# A nanobody against a plant ENTH domain-containing protein

## The starting design

The starting design is a nanobody (VHH) that sits on a mostly helical surface of an ENTH domain-containing protein from Pentapetalae. All structures and outcomes here come from computational prediction, and real binding may differ.

Target sequence: MAEIAQATKKFSECSIAMNVLWTRLKEIDKNWRYVYKALVVLEYLVAHGSERAVDDIVEHTYHISSLTKFEYVEPNGKDVGINVRKKAEHIVSLLNDKDRIQEVRDKASANRENQDLHP

Starting nanobody: QVQLQESGGGLVQAGGSLRLSCAASGSISRILVSGWYRQAPGKQRELVAAINGLDATHYANSVKGRFTISRDNAANTVYLQMNSLKPEDTAVYYCNVNLRARGESLSDYWGQGTQVTVSS

Here is the predicted structure of the unmutated complex.
């Protein structure tokens, strides 16, 4: 997570990292964990990534919102698609709230500074 | 309970302009993402433009510089201004809105589609 956030601070590395994430969101069915993990990374980057990464994520809100209807049921009958849908809904709500975005970024920054000051 | 009403399509000559509108009605708390998709005969539906509640926009490469998406939050309406229209823009255009209805979770809604035909 921290290594990915740091990578988004360089122009070329940010572009490559973000493209991998957007590509992972296109997975379906049995590969639902790739989608879920990519959403978790995107959420992390809203708080910890570069401003450029956050801008890219906000511009692609439409892609994340398309996952609020993600469907997959495992052969055993378990609806695991709900994990993707709920995460997507949370992130879409976050991405439409400028104050909430700033709040999660400020909290993340304060935690890093607090850890640096720890005796 | 939520209904989308699309308007503004029709027949236009190449180089002309059209403005599509999509008005959402019903018990709506908030619209989070709005977009326009299009589908030409024999092709897959494709994203044309999207806008979120922070007015961040995204456009398909084929329409950049010619089309503009905008919204009127008070009217729960999203617009697509289409300039410099080309015959390859001929398609059925669909409004898509991701919104929270009053007392409900976030849901995805689609319009019925409006035909845009660009003649040479």
């Amino acid at each position: 997570m921290a290594e990915i956030a740091q990578a988004t601070k360089k122009f070329s590395e940010c572009s490559i990292a973000m493209n991998v994430l957007w590509t992972r969101l296109k997975e379906i069915d049995k590969n639902w964990r790739y989608v879920y993990k990519a959403l978790v990374v995107l959420e992390y980057l809203v708080a910890h990534g570069s401003e450029r990464a956050v801008d890219d994520i906000v511009e692609h809100t439409y892609h994340i919102s398309s996952l609020t209807k993600f469907e997959y049921v495992e052969p055993n009958g378990k609806d695991v698609g709900i994990n993707v849908r709920k995460k997507a809904e949370h992130i879409v709500s976050l991405l439409n709230d400028k104050d909430r975005i700033q709040e999660v970024r400020d909290k993340a920054s304060a935690n890093r500074e607090n850890q640096d000051l720890h005796p | 309970q939520v209904q989308l009403q699309e308007s503004g399509g029709g027949l236009v000559q190449a180089g002309g302009s059209l403005r599509l509108s999509c008005a959402a009605s019903g018990s709506i708390s908030r619209i989070l993402v709005s977009g326009w998709y299009r589908q030409a005969p024999g092709k897959q539906r494709e994203l044309v433009a999207a806008i979120n509640g922070l007015d961040a926009t995204h456009y398909a490469n084929s329409v950049k510089g010619r089309f503009t998406i905008s919204r009127d939050n008070a009217a729960n309406t999203v617009y697509l201004q289409m300039n410099s229209l080309k015959p390859e823009d001929t398609a059925v255009y669909y409004c898509n809105v991701n919104l929270r209805a009053r007392g409900e979770s976030l849901s995805d809604y689609w319009g019925q589609g409006t035909q845009v035909t660009v003649s040479s």

Numbering is sequential along each chain and follows no antibody scheme. The binder's Val33 (CDR1), Leu47 (framework), Ala50 and His58 (both CDR2) gather around target Tyr62. Its Arg30, Leu32 and Gly53 hydrogen-bond to target Asn96. In CDR3, Arg100 and Asp108 form salt bridges with target Glu89 and Lys69, respectively.

Every change is made in the nanobody, and each round is compared with the working design, the best obtained up to that point.

## The surface from target Glu59 to Asn96

Round 1 combines Thr57Arg in CDR2 with Leu106Ile in CDR3 and outperforms the start in silico. Position 57 only grazes target Glu59 before and after. Leu106 lies against target Glu89 and Val92, with a backbone hydrogen bond to Glu89, whereas the β-branched isoleucine rests on Thr68 and Glu89 without that bond. Binder Asn52 also loses its bond to the target Val58 backbone. The contacts do not explain the gain, and both changes are carried forward.

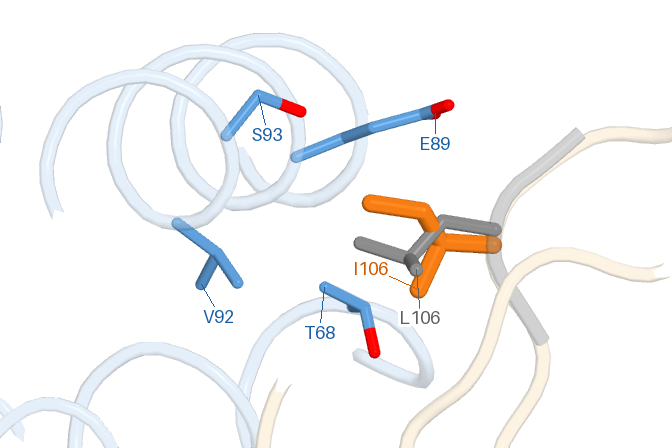
Leu106Ile beside target Thr68, Glu89 and Val92, with the old side chain in gray, the new one in orange and target residues in blue. The close-ups each come from a single predicted structure, whose polar contacts are dashed; the text goes by what most predictions agree on, which may be fewer bonds.

Round 2 makes Ala50Met in CDR2 and underperforms by a wide margin, with no reliable placement on the target. The alanine methyl sits directly against target Tyr62, so the much longer methionine may be hard to accommodate.

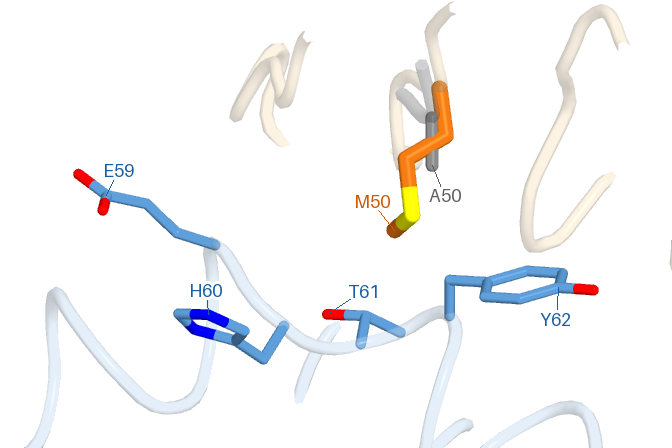
Ala50Met near target Thr61 and Tyr62.

In round 3, Leu32Gln and Val33Tyr together underperform severely. These CDR1 positions normally cover target Val92 and Asn96 (Leu32) and Thr61, Tyr62 and Ser65 (Val33), but the variant has no dependable pose. Added polarity at one and added bulk at the other could each be responsible.

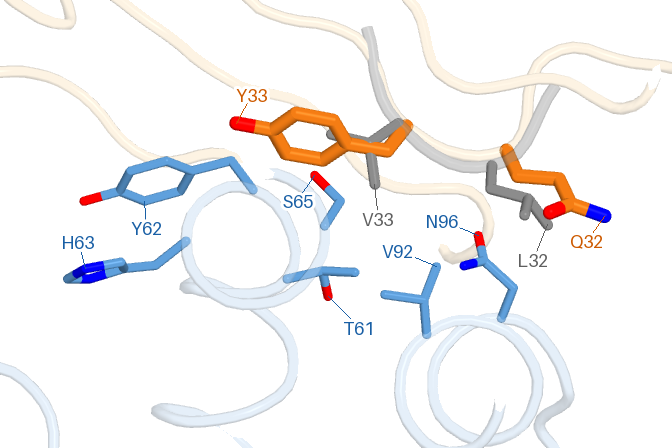
Leu32Gln and Val33Tyr, laid onto the earlier pose, near target Tyr62, Val92 and Asn96.

Round 4 pairs His58Met in CDR2 with Asn98Tyr in CDR3, and the result underperforms. Binder His58 lies against target His60 and Tyr62 and hydrogen-bonds to the latter, while methionine touches His63 instead. Tyrosine at 98 keeps contact with target Ser65 but drops the asparagine's bond to Thr68. Elsewhere, binder Asn52 regains its backbone partner and Ile106 reaches target Val92, while binder Arg30 loses its bond to Asn96. The lost polar contacts plausibly outweigh the gains.

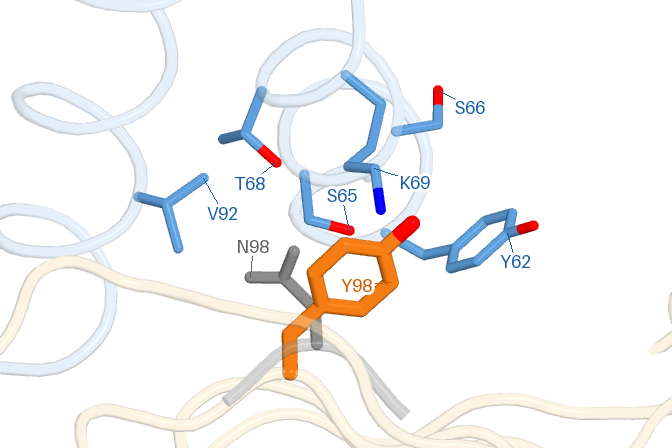
Asn98Tyr near target Ser65, Thr68 and Lys69.

## CDR2 beside target Asn96 and Val58

Gly53Leu and Leu54Asp, tested in round 5, underperform heavily and leave the pose uncertain. In the working design, the Gly53 backbone bonds to target Asn96, and Leu54 rests on Asn96 and Lys98. A side chain at 53 may hinder that close approach, and aspartate gives up nonpolar surface, although it might have paired with the lysine.

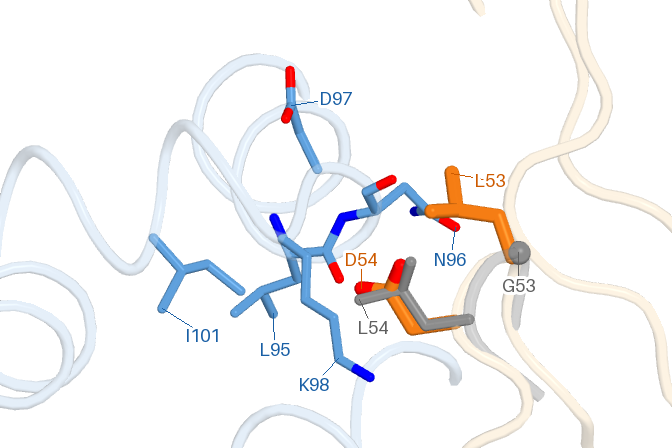
Gly53Leu and Leu54Asp, superimposed on the earlier pose, near target Asn96 and Lys98.

Round 6 makes Leu54Ile alone, which outperforms in silico and enters the working design. Isoleucine keeps the contacts with target Asn96 and Lys98 and adds Val58. The two side chains are isomers, so the benefit probably comes from shape, with the shifted branch bringing nonpolar surface to the valine.

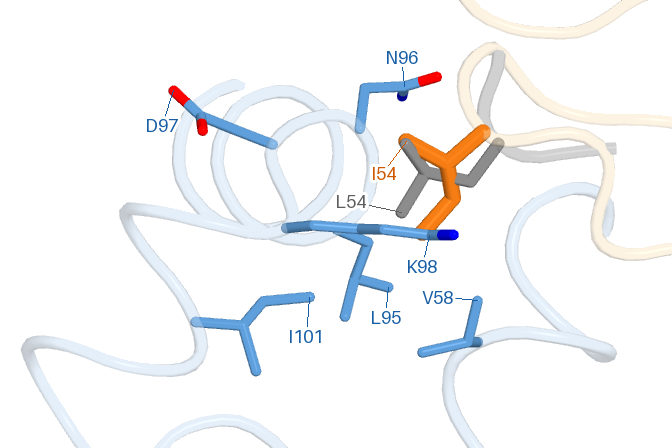
Leu54Ile among target Val58, Asn96 and Lys98.

Round 7, Gly53Ile with Ile106Val, underperforms greatly. No trustworthy pose emerges. As with leucine, bulk at 53 may disturb the backbone bond to target Asn96, but valine also shortens the CDR3 side chain that meets Thr68 and Glu89, so the cause is unresolved.

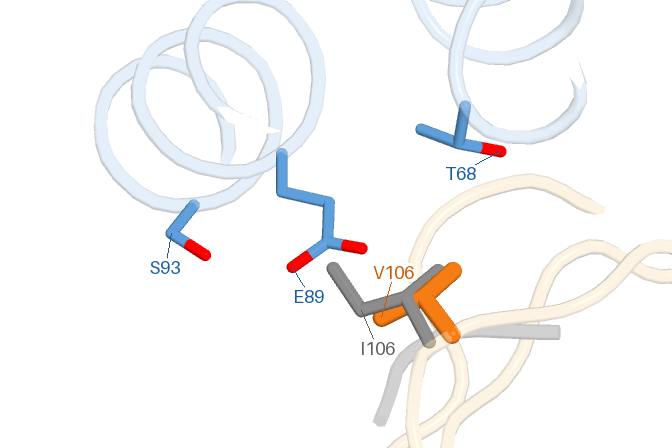
Ile106Val, laid onto the earlier pose, near target Thr68 and Glu89.

With Ala56Gly in round 8, performance is essentially unchanged, and alanine stays. Its methyl touches target Val58, whereas glycine only skims Val58 and Glu59. Binder His58 also loses contact with target His60. Neither contact appears decisive.

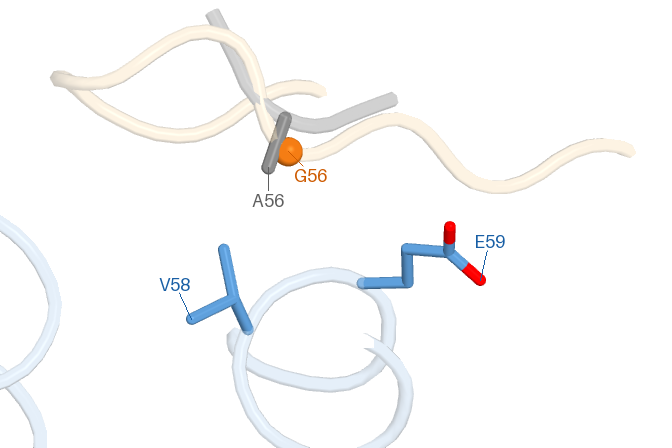
Ala56Gly beside target Val58 and Glu59.

## Around target Thr61, Tyr62 and Glu59

Round 9 combines Val33Tyr with Ala50Met and underperforms markedly. Here the nanobody still finds a pose, with both new side chains on target Tyr62. Tyrosine at 33 keeps target Ser65 but loses Thr61, binder Asn52 no longer lies against Thr61, and binder Leu32 lets go of Asn96. Binder Asn98 gains a bond to Ser65. The pattern suggests that the larger residues push their neighbors off the surface.

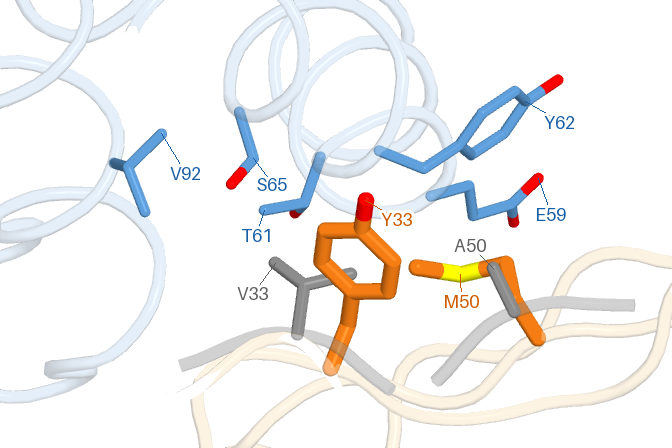
Val33Tyr and Ala50Met near target Thr61, Tyr62 and Ser65.

On its own, Val33Phe underperforms sharply in round 10, and the complex cannot be placed with confidence. Phenylalanine is nonpolar like valine, so the likely problem is fitting a ring against target Thr61, Tyr62 and Ser65.

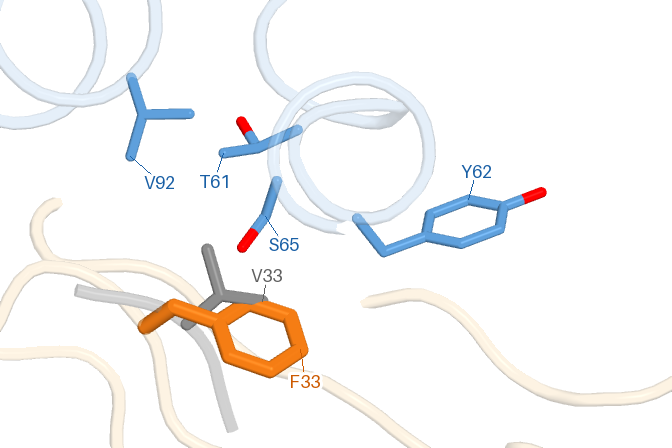
Val33Phe near target Thr61, Tyr62 and Ser65.

Round 11 introduces Asn52Val and Ile106His, which underperform by a large margin and yield no settled pose. Binder Asn52 both touches and hydrogen-bonds to target Thr61, and a valine side chain cannot make that bond. Histidine puts a polar ring where isoleucine meets target Thr68 and Glu89. Either change could account for the loss.

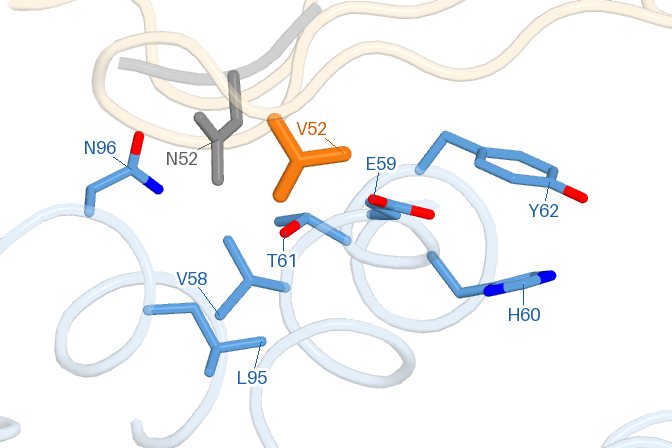
Asn52Val, superimposed on the earlier pose, near target Val58, Thr61 and Leu95.

In round 12, Val33Tyr with Ile106Glu underperforms severely. The binding arrangement is again uncertain. Besides the ring at 33, this variant brings a negative charge next to target Glu89, which may be repulsive.

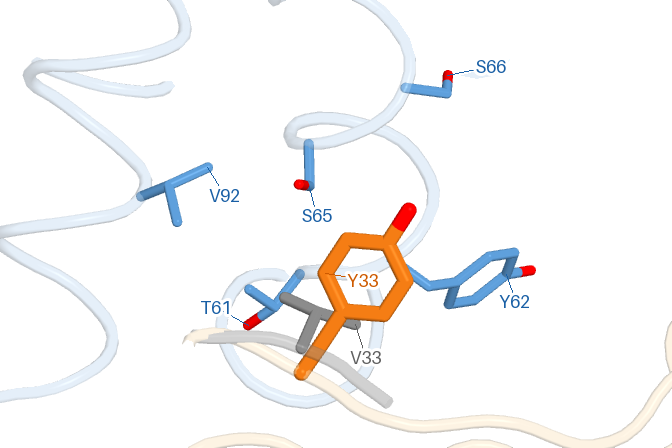
Val33Tyr near target Tyr62, Ser65 and Val92.

Ala56Ile in round 13 performs on a par with the working design and is not kept. Isoleucine extends the alanine's contact from target Val58 to Glu59, and binder His58 now touches and hydrogen-bonds to Glu59 as well. Since glycine is also neutral, this CDR2 position seems tolerant of size, and extra contacts need not mean a better design.

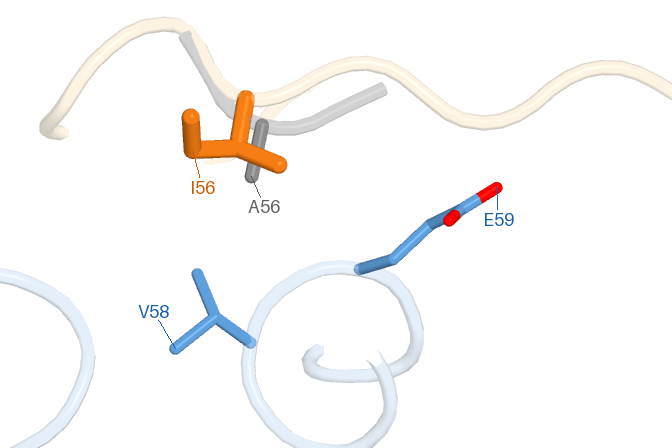
Ala56Ile beside target Val58 and Glu59.

Round 14 isolates Val33Tyr, which underperforms heavily, with no credible pose. This change alone is therefore enough for a large loss. As with phenylalanine, the ring is probably too large for the space that valine fills against target Thr61, Tyr62 and Ser65.

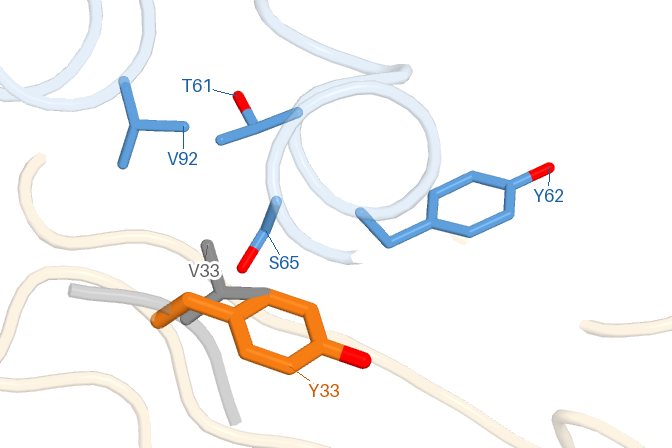
Val33Tyr near target Thr61, Tyr62 and Ser65.

## CDR3 near target Glu89 and Lys69

Round 15 brings Arg100Tyr and Ser105Leu, which together outperform in silico and join the working design. By this stage binder Arg100 has lost its initial salt bridge and only brushes target Ser93. Tyrosine lies against target Glu89 and hydrogen-bonds to it, a pairing that suits a phenol and a carboxylate. Binder Ser105 grazes Glu89, while leucine makes no lasting target contact. The tyrosine is a plausible source of the gain, but it is not tested separately.

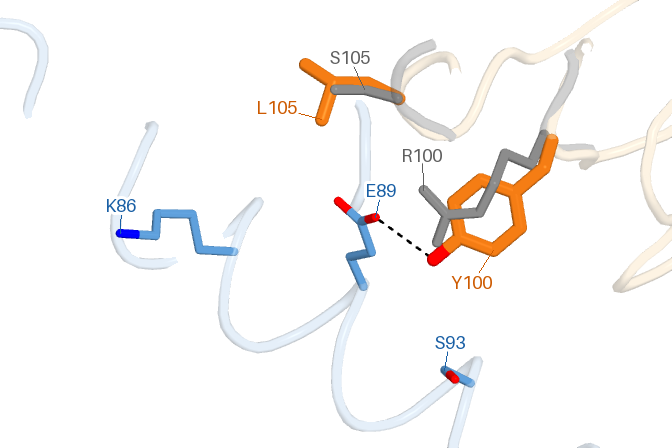
Arg100Tyr and Ser105Leu near target Lys86, Glu89 and Ser93.

Round 16 pairs Val33Tyr with Ile106Met and underperforms greatly. No reliable pose shows whether the flexible methionine could replace isoleucine against target Thr68 and Glu89. Because the tyrosine is so damaging alone, little can be learned about position 106.

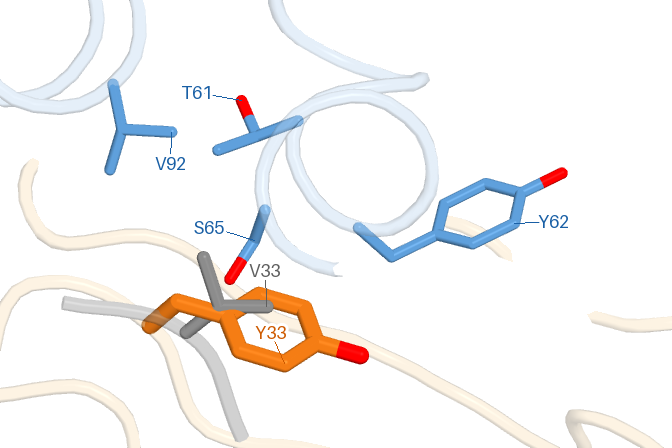
Val33Tyr near target Thr61, Tyr62 and Val92.

In round 17, Asp108Glu outperforms in silico and is retained. The aspartate rests against target Lys69, yet the longer glutamate, with the same charge, hardly reaches it. Binder Asn98 trades close packing on target Ser65 for a hydrogen bond, and Ile106 gains Val92. Binder Val33 loses Ser65, and Leu32 loses its backbone bond to Asn96. A small resettling of the loops may be responsible, as the direct contact does not explain the gain.

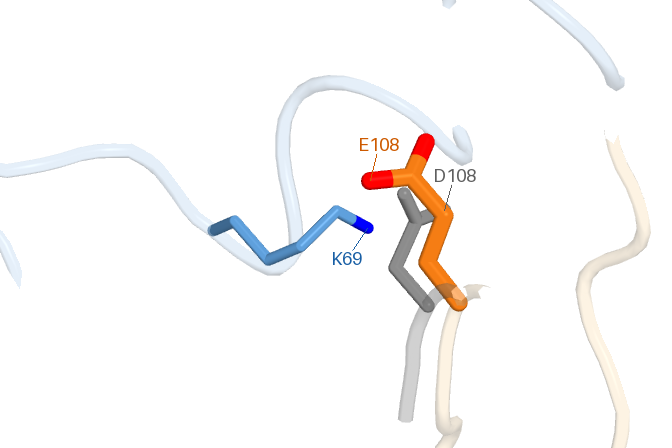
Asp108Glu beside target Lys69.

## The complete interface

The best design overall carries Leu54Ile, Thr57Arg, Arg100Tyr, Ser105Leu, Leu106Ile and Asp108Glu. It far outperforms the start in silico, and its interface is predicted with confidence.

Final nanobody: QVQLQESGGGLVQAGGSLRLSCAASGSISRILVSGWYRQAPGKQRELVAAINGIDARHYANSVKGRFTISRDNAANTVYLQMNSLKPEDTAVYYCNVNLYARGELISEYWGQGTQVTVSS

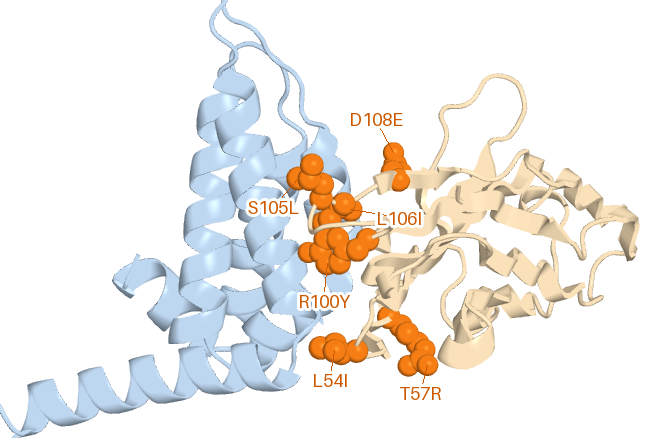
The final complex, with the target in pale blue, the binder in pale orange and the side chains that differ from the start as orange spheres.

The predictions favor a close fit around target Thr61 and Tyr62. Compact Val33 and Ala50 meet the tyrosine together with Leu47, and binder His58 adds a hydrogen bond. The Asn52 amide bonds to target Thr61 and to the backbone of Val58 and Leu95. Around target Asn96, the favored arrangement is glycine at 53, flanked by nonpolar Leu32 and Ile54.

In CDR3, the predictions favor a small polar Asn98 bonding to target Ser65 and a nonpolar Ile106 against Glu89 and Val92. Glutamate is preferred to aspartate at 108, and Tyr100 is favored in combination with Leu105, although none of these three is a steady contact in the final model. Position 56 accepts glycine, alanine or isoleucine.

The clearest changes to avoid are aromatic rings at 33 and methionine at 50. Bulk at 53, aspartate at 54, glutamine at 32 and loss of the hydrogen-bonding side chains at 52, 58 or 98 are also suspect, but each is seen only alongside another change.